# Reading an antibody interface with an AlpA family regulator

The starting design is an antibody Fv with no settled way of sitting on its target, an AlpA family transcriptional regulator. Every structure and binding effect here comes from computation rather than measurement.

Target: MALAFSPIATPTLLRLPGVCAQVGLSKSQIYRLIRAGDFPPPVRLGANSVAWPADQIGMWVHEKISAVRLV

Starting design: VH: EVQLVESGGGLVQPGGSLRLSCAASGFTISKYIIHWVRQAPGKGLEWVAYINPRFSHTDYADSVKGRFTISADTSKNTAYLQMNSLRAEDTAVYYCARLRTSDETFSGFQFEYWGQGTLVTVSS VL: DIQMTQSPSSLSASVGDRVTITCRASQDISDLLAWYQQKPGKAPKLLIYSASTLQSGVPSRFSGSGSGTDFTLTISSLQPEDFATYYCQQTVSIWSTFGQGTKVEIK

The predicted pose of the binder on its target:
Amino acid sequence: MALAFSPIATPTLLRLPGVCAQVGLSKSQIYRLIRAGDFPPPVRLGANSVAWPADQIGMWVHEKISAVRLV
Amino acid sequence: EVQLVESGGGLVQPGGSLRLSCAASGFTISKYIIHWVRQAPGKGLEWVAYINPRFSHTDYADSVKGRFTISADTSKNTAYLQMNSLRAEDTAVYYCARLRTSDETFSGFQFEYWGQGTLVTVSS
Amino acid sequence: DIQMTQSPSSLSASVGDRVTITCRASQDISDLLAWYQQKPGKAPKLLIYSASTLQSGVPSRFSGSGSGTDFTLTISSLQPEDFATYYCQQTVSIWSTFGQGTKVEIK
Repeated sequence: MALAFSPIATPTLLRLPGVCAQVGLSKSQIYRLIRAGDFPPPVRLGANSVAWPADQIGMWVHEKISAVRLV
Repeated sequence: EVQLVESGGGLVQPGGSLRLSCAASGFTISKYIIHWVRQAPGKGLEWVAYINPRFSHTDYADSVKGRFTISADTSKNTAYLQMNSLRAEDTAVYYCARLRTSDETFSGFQFEYWGQGTLVTVSS
Repeated sequence: DIQMTQSPSSLSASVGDRVTITCRASQDISDLLAWYQQKPGKAPKLLIYSASTLQSGVPSRFSGSGSGTDFTLTISSLQPEDFATYYCQQTVSIWSTFGQGTKVEIK
């Protein structure tokens, strides 16, 4: 479903707590997945500041939902 | 066994270009993040770039942004670093590296596997 | 960015000496710190991750300690093969930052 990810939509950035809430994973689980190449890495906003584009998080969730249905 | 082999280094004039290759074996690069780390002669280690091929996600050190491009060809199991507008300060041994990924808990973004390095010399 | 500062820049030591190298982070990095050994003409080798966990195959004379901002690598009894340059790395972020290195030389 492409409902949440229009190329012309204003991008929303999520901080780590929002990412955790959105995907139901802990901070440690997210960073382990990033390290393993299995979760979108954050973008840098400045010194010591990172965020995730909400569209990339949504695409990751859709991929996981689709993989479960194919099993 | 996991191996990384760099190639493509050499002597180039300022403003020139080179493409480095990082050939991987013992794992599939499409499932891992590949990094480039460089080391100027007699100096320390400096992170340069990474690619996550699965998400087509890249990032670069500020010192190389706009001049270097990292890419991957999964059919050849090889990552590339295209270096344009080279400067004297880009002279270094360039290593490709892969993160340690075996823990169940997050233990950090440390590099377990490194290639042997390839020397790039930018000199007039 | 997180700055990593190593001390000393170099040291001279004899086989059998206890060697201590320190690394300071510009901000709290918890235990997310790695140590590498590099010999001339070779790639770095991971020694320690999570501040104190030895990588597989690393001799037990190497140990790491610290948390927060101050970290230490210790070689309890220096061996001939330990003459090398050592680097710390903050492992908090995927865009890594290394210390400037500590060269350990034969006295």

Antibody residues are marked VH or VL and numbered sequentially along each chain. Each design is made from, and compared with, the best so far, called the baseline.

## The VH loops

Q: Does VH N52Y/F109Q, in CDR-H2 and CDR-H3, tend to improve or spoil binding? Neither original residue has contacts we can assign yet.

A: It is predicted to spoil it. The antibody remains unsettled, and we cannot separate the effects of the added ring and the lost one.

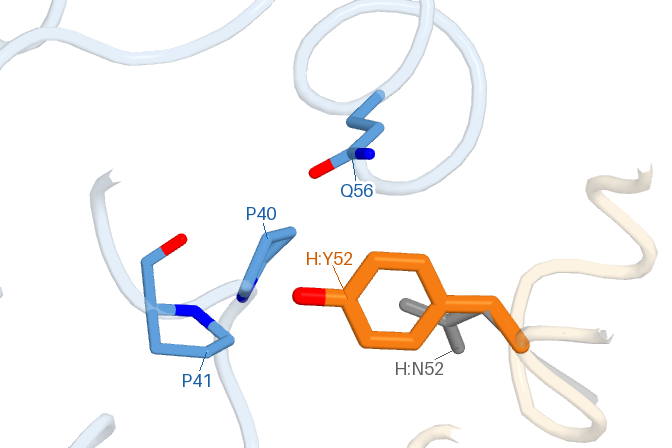
VH N52Y near target P40, P41 and Q56, with the old binder laid onto the new pose, the old side chain gray, the new one orange and target residues blue. Throughout, dashed lines are the polar contacts of just the one model drawn; the text counts only contacts that most of the models share.

Q: Does VH K31F/T101Y, which puts aromatic rings into CDR-H1 and CDR-H3, raise binding?

A: It doesn't; predicted binding falls. Rings can bury considerable surface, but no dependable pose shows what these do.

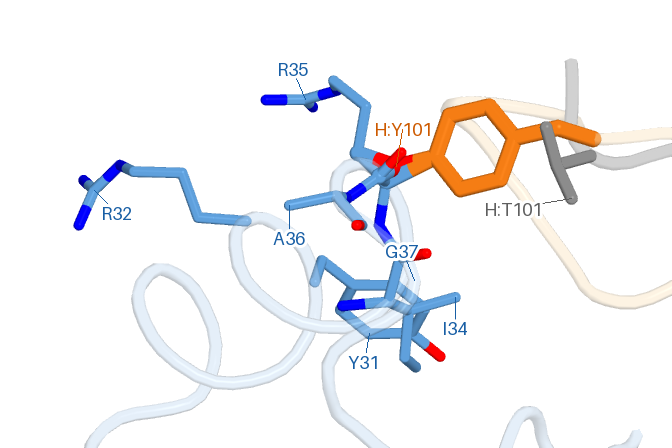
VH T101Y near target Y31, R32 and I34 through G37, with the old binder laid onto the new pose.

Q: Does VH D59Y, trading a CDR-H2 acid for a bulky ring, disrupt association?

A: Yes, modelled association suffers. The placement is too uncertain to say why.

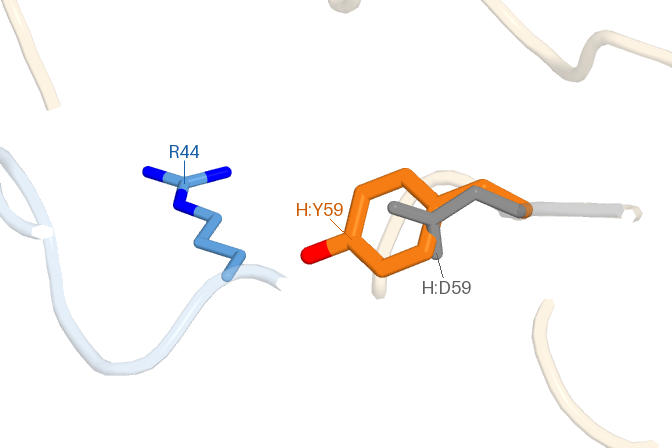
VH D59Y beside target R44.

Q: What does VH D59S/F106M do to binding? It removes the same charge and replaces a CDR-H3 ring with a flexible chain.

A: It impairs predicted binding, again without trustworthy contacts to explain it.

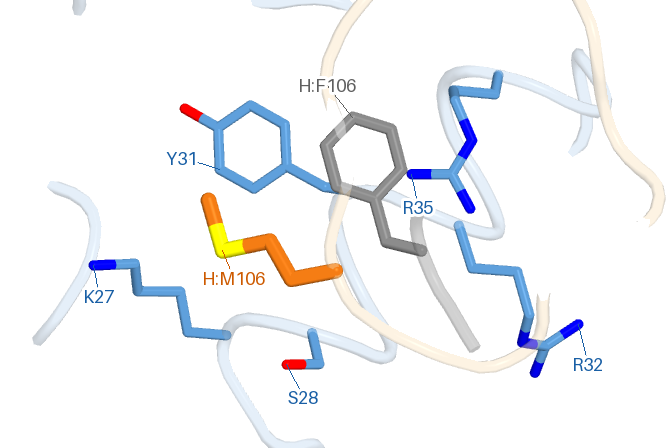
VH F106M near target K27, S28, Y31, R32 and R35.

Q: Is VH Y50G, which strips away a CDR-H2 side chain, worse at binding than the baseline?

A: Yes, it is computed to be worse, and its position stays unresolved. The starting design remains the baseline.

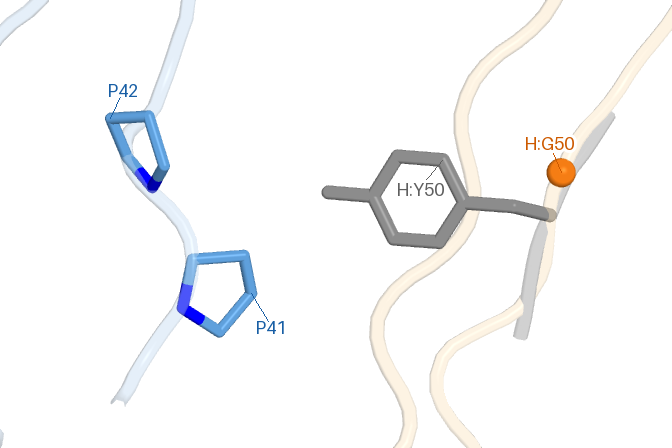
VH Y50G near target P41 and P42.

Q: Is VH S107T, which adds a methyl group in CDR-H3, expected to increase affinity?

A: Yes, an increase is expected, and this becomes the baseline. The antibody now takes a definite pose, with VH T107 hydrogen-bonding to R35 on a target helix. Threonine keeps serine's hydroxyl, and its branching may steady the loop in a shape that suits this arginine.

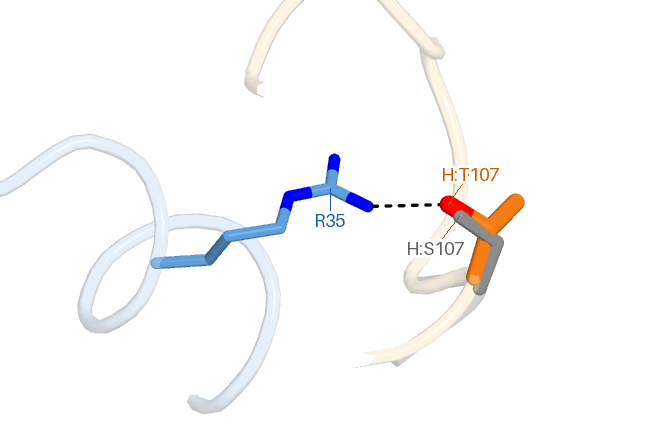
VH S107T beside target R35.

## CDR-H2 and the target's charges and loops

Q: VH R54 forms salt bridges with target D38 and E63, but also lies near the positive target K64. Would VH R54L improve or spoil binding?

A: It is predicted to spoil it badly, and the pose becomes uncertain. Losing the salt bridges probably outweighs any relief from repulsion.

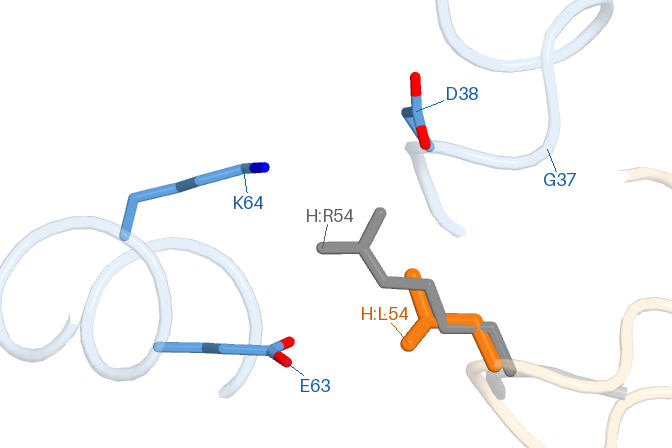
VH R54L near target G37, D38, E63 and K64.

Q: VH D59 makes a salt bridge with R44 on a target strand. Does VH D59N raise binding?

A: It doesn't; computed binding drops sharply, leaving no reliable placement. Asparagine has nearly aspartate's shape, so the missing charge is the likely cause.

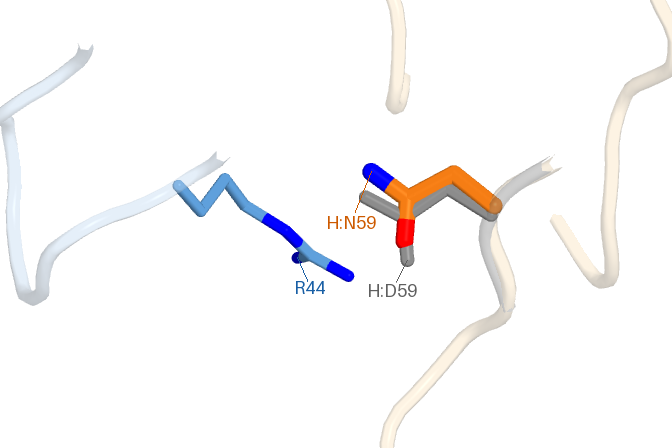
VH D59N beside target R44, with the variant laid onto the earlier design's pose.

Q: VH N52 only grazes target G37, F39 and P41. Does VH N52G disrupt association?

A: Yes, severely in the prediction, and the antibody loses its defined position. Such light contacts hardly explain this; glycine may make the loop too flexible.

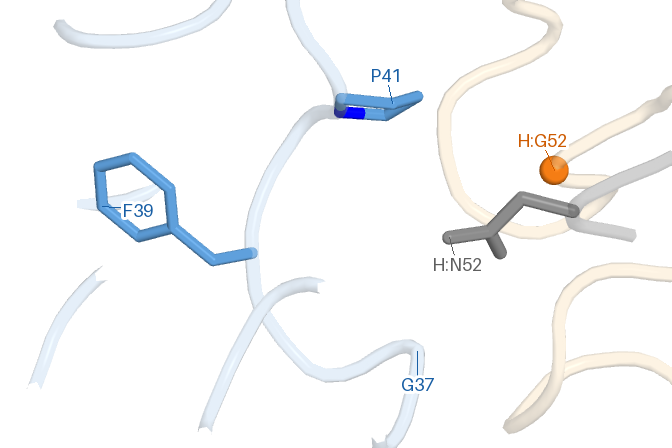
VH N52G near target G37, F39 and P41.

## CDR-H3 on the helix, and CDR-L1

Q: VH F109 rests against target Y31, I34 and R35, while VL Q27 hydrogen-bonds to target N48. Is the design with VH F109Y/VL Q27R worse at binding than the baseline?

A: Yes, it is predicted to be far worse, with no clear pose. The added hydroxyl may fit poorly against the helix, or the arginine may upset the hydrogen bond. Either mutation could be responsible.

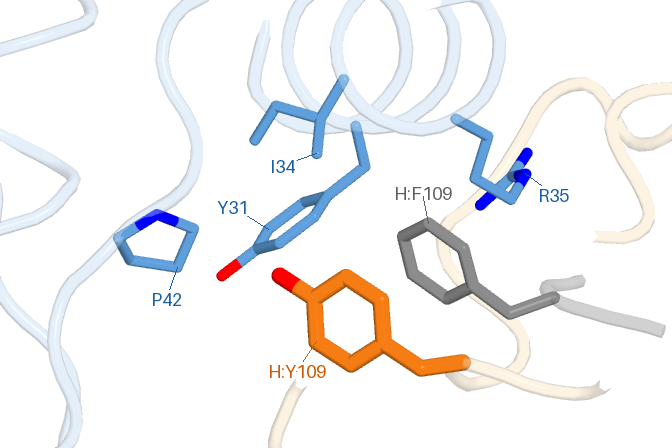
VH F109Y near target Y31, I34, R35 and P42.

Q: VH T101 lies against target R35 and A36, on the helix that VH F109 also touches. Should we expect VH T101L/F109D to increase affinity?

A: No; a large decrease is expected, and the contacts become unreadable. Burying an acid where a ring sat is plausibly costly, though the leucine may contribute.

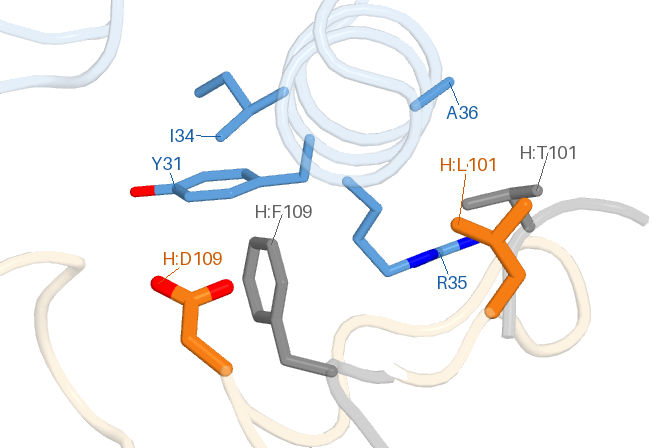
VH T101L/F109D near target Y31, I34, R35 and A36.

## Around the target's prolines

Q: VH Y50 leans on target P41, and VH D59 pairs with target R44. Does VH Y50L/D59M tend to help or harm binding?

A: It harms predicted binding. Neither new side chain keeps a steady hold on the target. Target R44 loses its hydrogen bond to the VH Y60 backbone, but escapes the like charge of VH K65 and pairs with VL D1. VH F55 also gains contact with target P41, and VH F106 with target S28. These adjustments may explain why the loss is milder than with VH D59N.

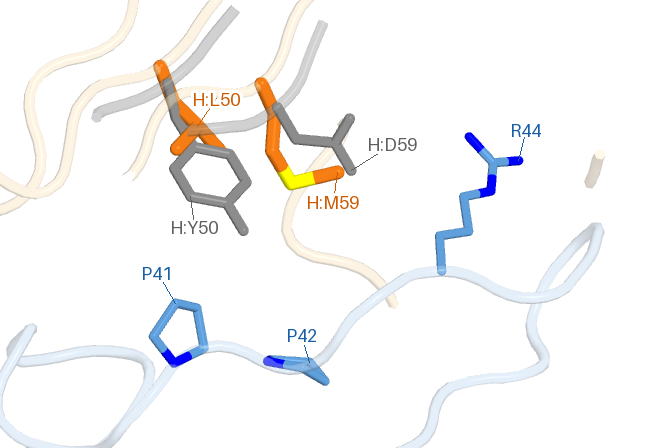
VH Y50L/D59M near target P41, P42 and R44.

Q: The baseline still carries only VH S107T. What does VH R54N do, placing a neutral, polar residue where arginine bridges target D38 and E63?

A: It greatly impairs modelled binding and unsettles the pose. Since leucine also fares badly, this position probably needs arginine's charge, its reach, or both.

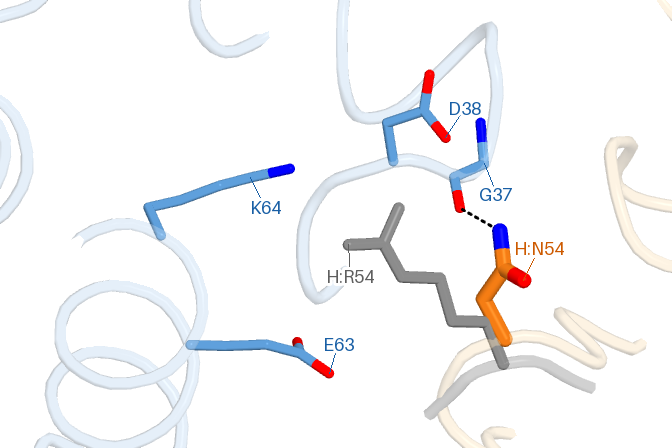
VH R54N near target G37, D38, E63 and K64.

Q: Does VH N52S, shortening the residue that brushes target G37, F39 and P41, disrupt association?

A: No, predicted association is strongly promoted, and this becomes the baseline. VH S52 and VH F55 now nestle against target P41, and VH H57 hydrogen-bonds to the backbone of target P42, although VH T101 loses contact with target R35. Serine may be small enough to let the loop close around the proline without becoming as loose as it would with glycine.

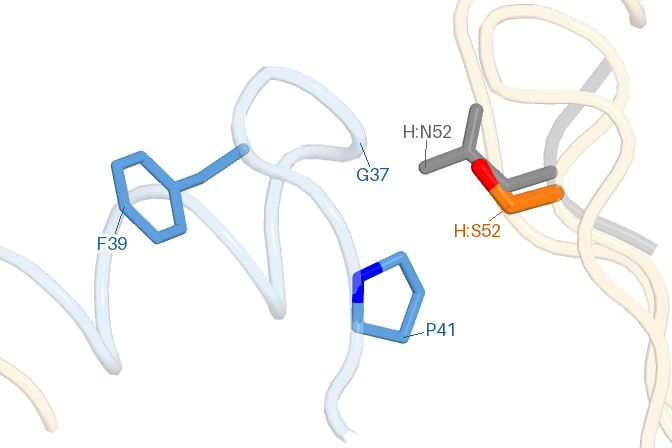
VH N52S near target G37, F39 and P41.

Q: Besides that hydrogen bond, VH H57 touches target P41 and V43, while VH L99 in CDR-H3 meets target R35. What does VH H57S/L99Y do to binding?

A: It enhances predicted binding, and both mutations are kept. VH S57 retains only the contact with target P41. VH Y99 lies against target R35, which gains a hydrogen bond to the VH G108 backbone. The ring may help position that arginine, but neither mutation is tested alone.

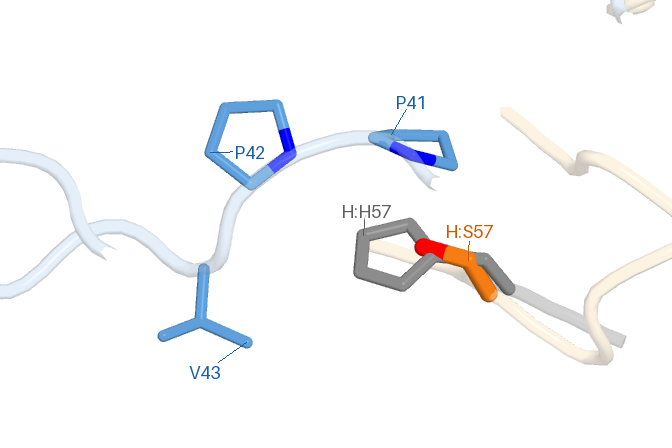
VH H57S near target P41, P42 and V43.

## The whole interface

The best design carries VH N52S/H57S/L99Y/S107T. It has a well-defined modelled interface and is predicted to bind far better than the start.

Final design: VH: EVQLVESGGGLVQPGGSLRLSCAASGFTISKYIIHWVRQAPGKGLEWVAYISPRFSSTDYADSVKGRFTISADTSKNTAYLQMNSLRAEDTAVYYCARYRTSDETFTGFQFEYWGQGTLVTVSS VL: DIQMTQSPSSLSASVGDRVTITCRASQDISDLLAWYQQKPGKAPKLLIYSASTLQSGVPSRFSGSGSGTDFTLTISSLQPEDFATYYCQQTVSIWSTFGQGTKVEIK

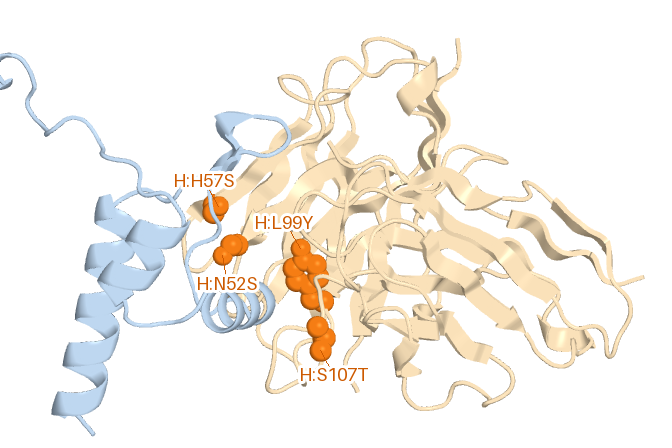
The final complex, with the target pale blue, the binder pale orange and side chains that differ from the start as orange spheres.

What does this target want? At its helix, the predictions favor surrounding target R35 with aromatic rings, here VH Y99, F106 and F109, and with hydrogen bonds from VH T107 and the CDR-H3 backbone. Around target P41, they favor a small serine at VH 52, accompanied by VH S57 and the rings of VH Y50 and F55. Nearby, VL W95 covers target P42, R44 and V50.

They also favor matched charges: arginine at VH 54 for target D38 and E63, and aspartate at VH 59 for target R44. They argue against neutralizing either position or putting glycine at VH 52. Replacing VH Y50 or F109 also looks unfavorable, though the evidence for VH F109 comes entirely from paired mutations.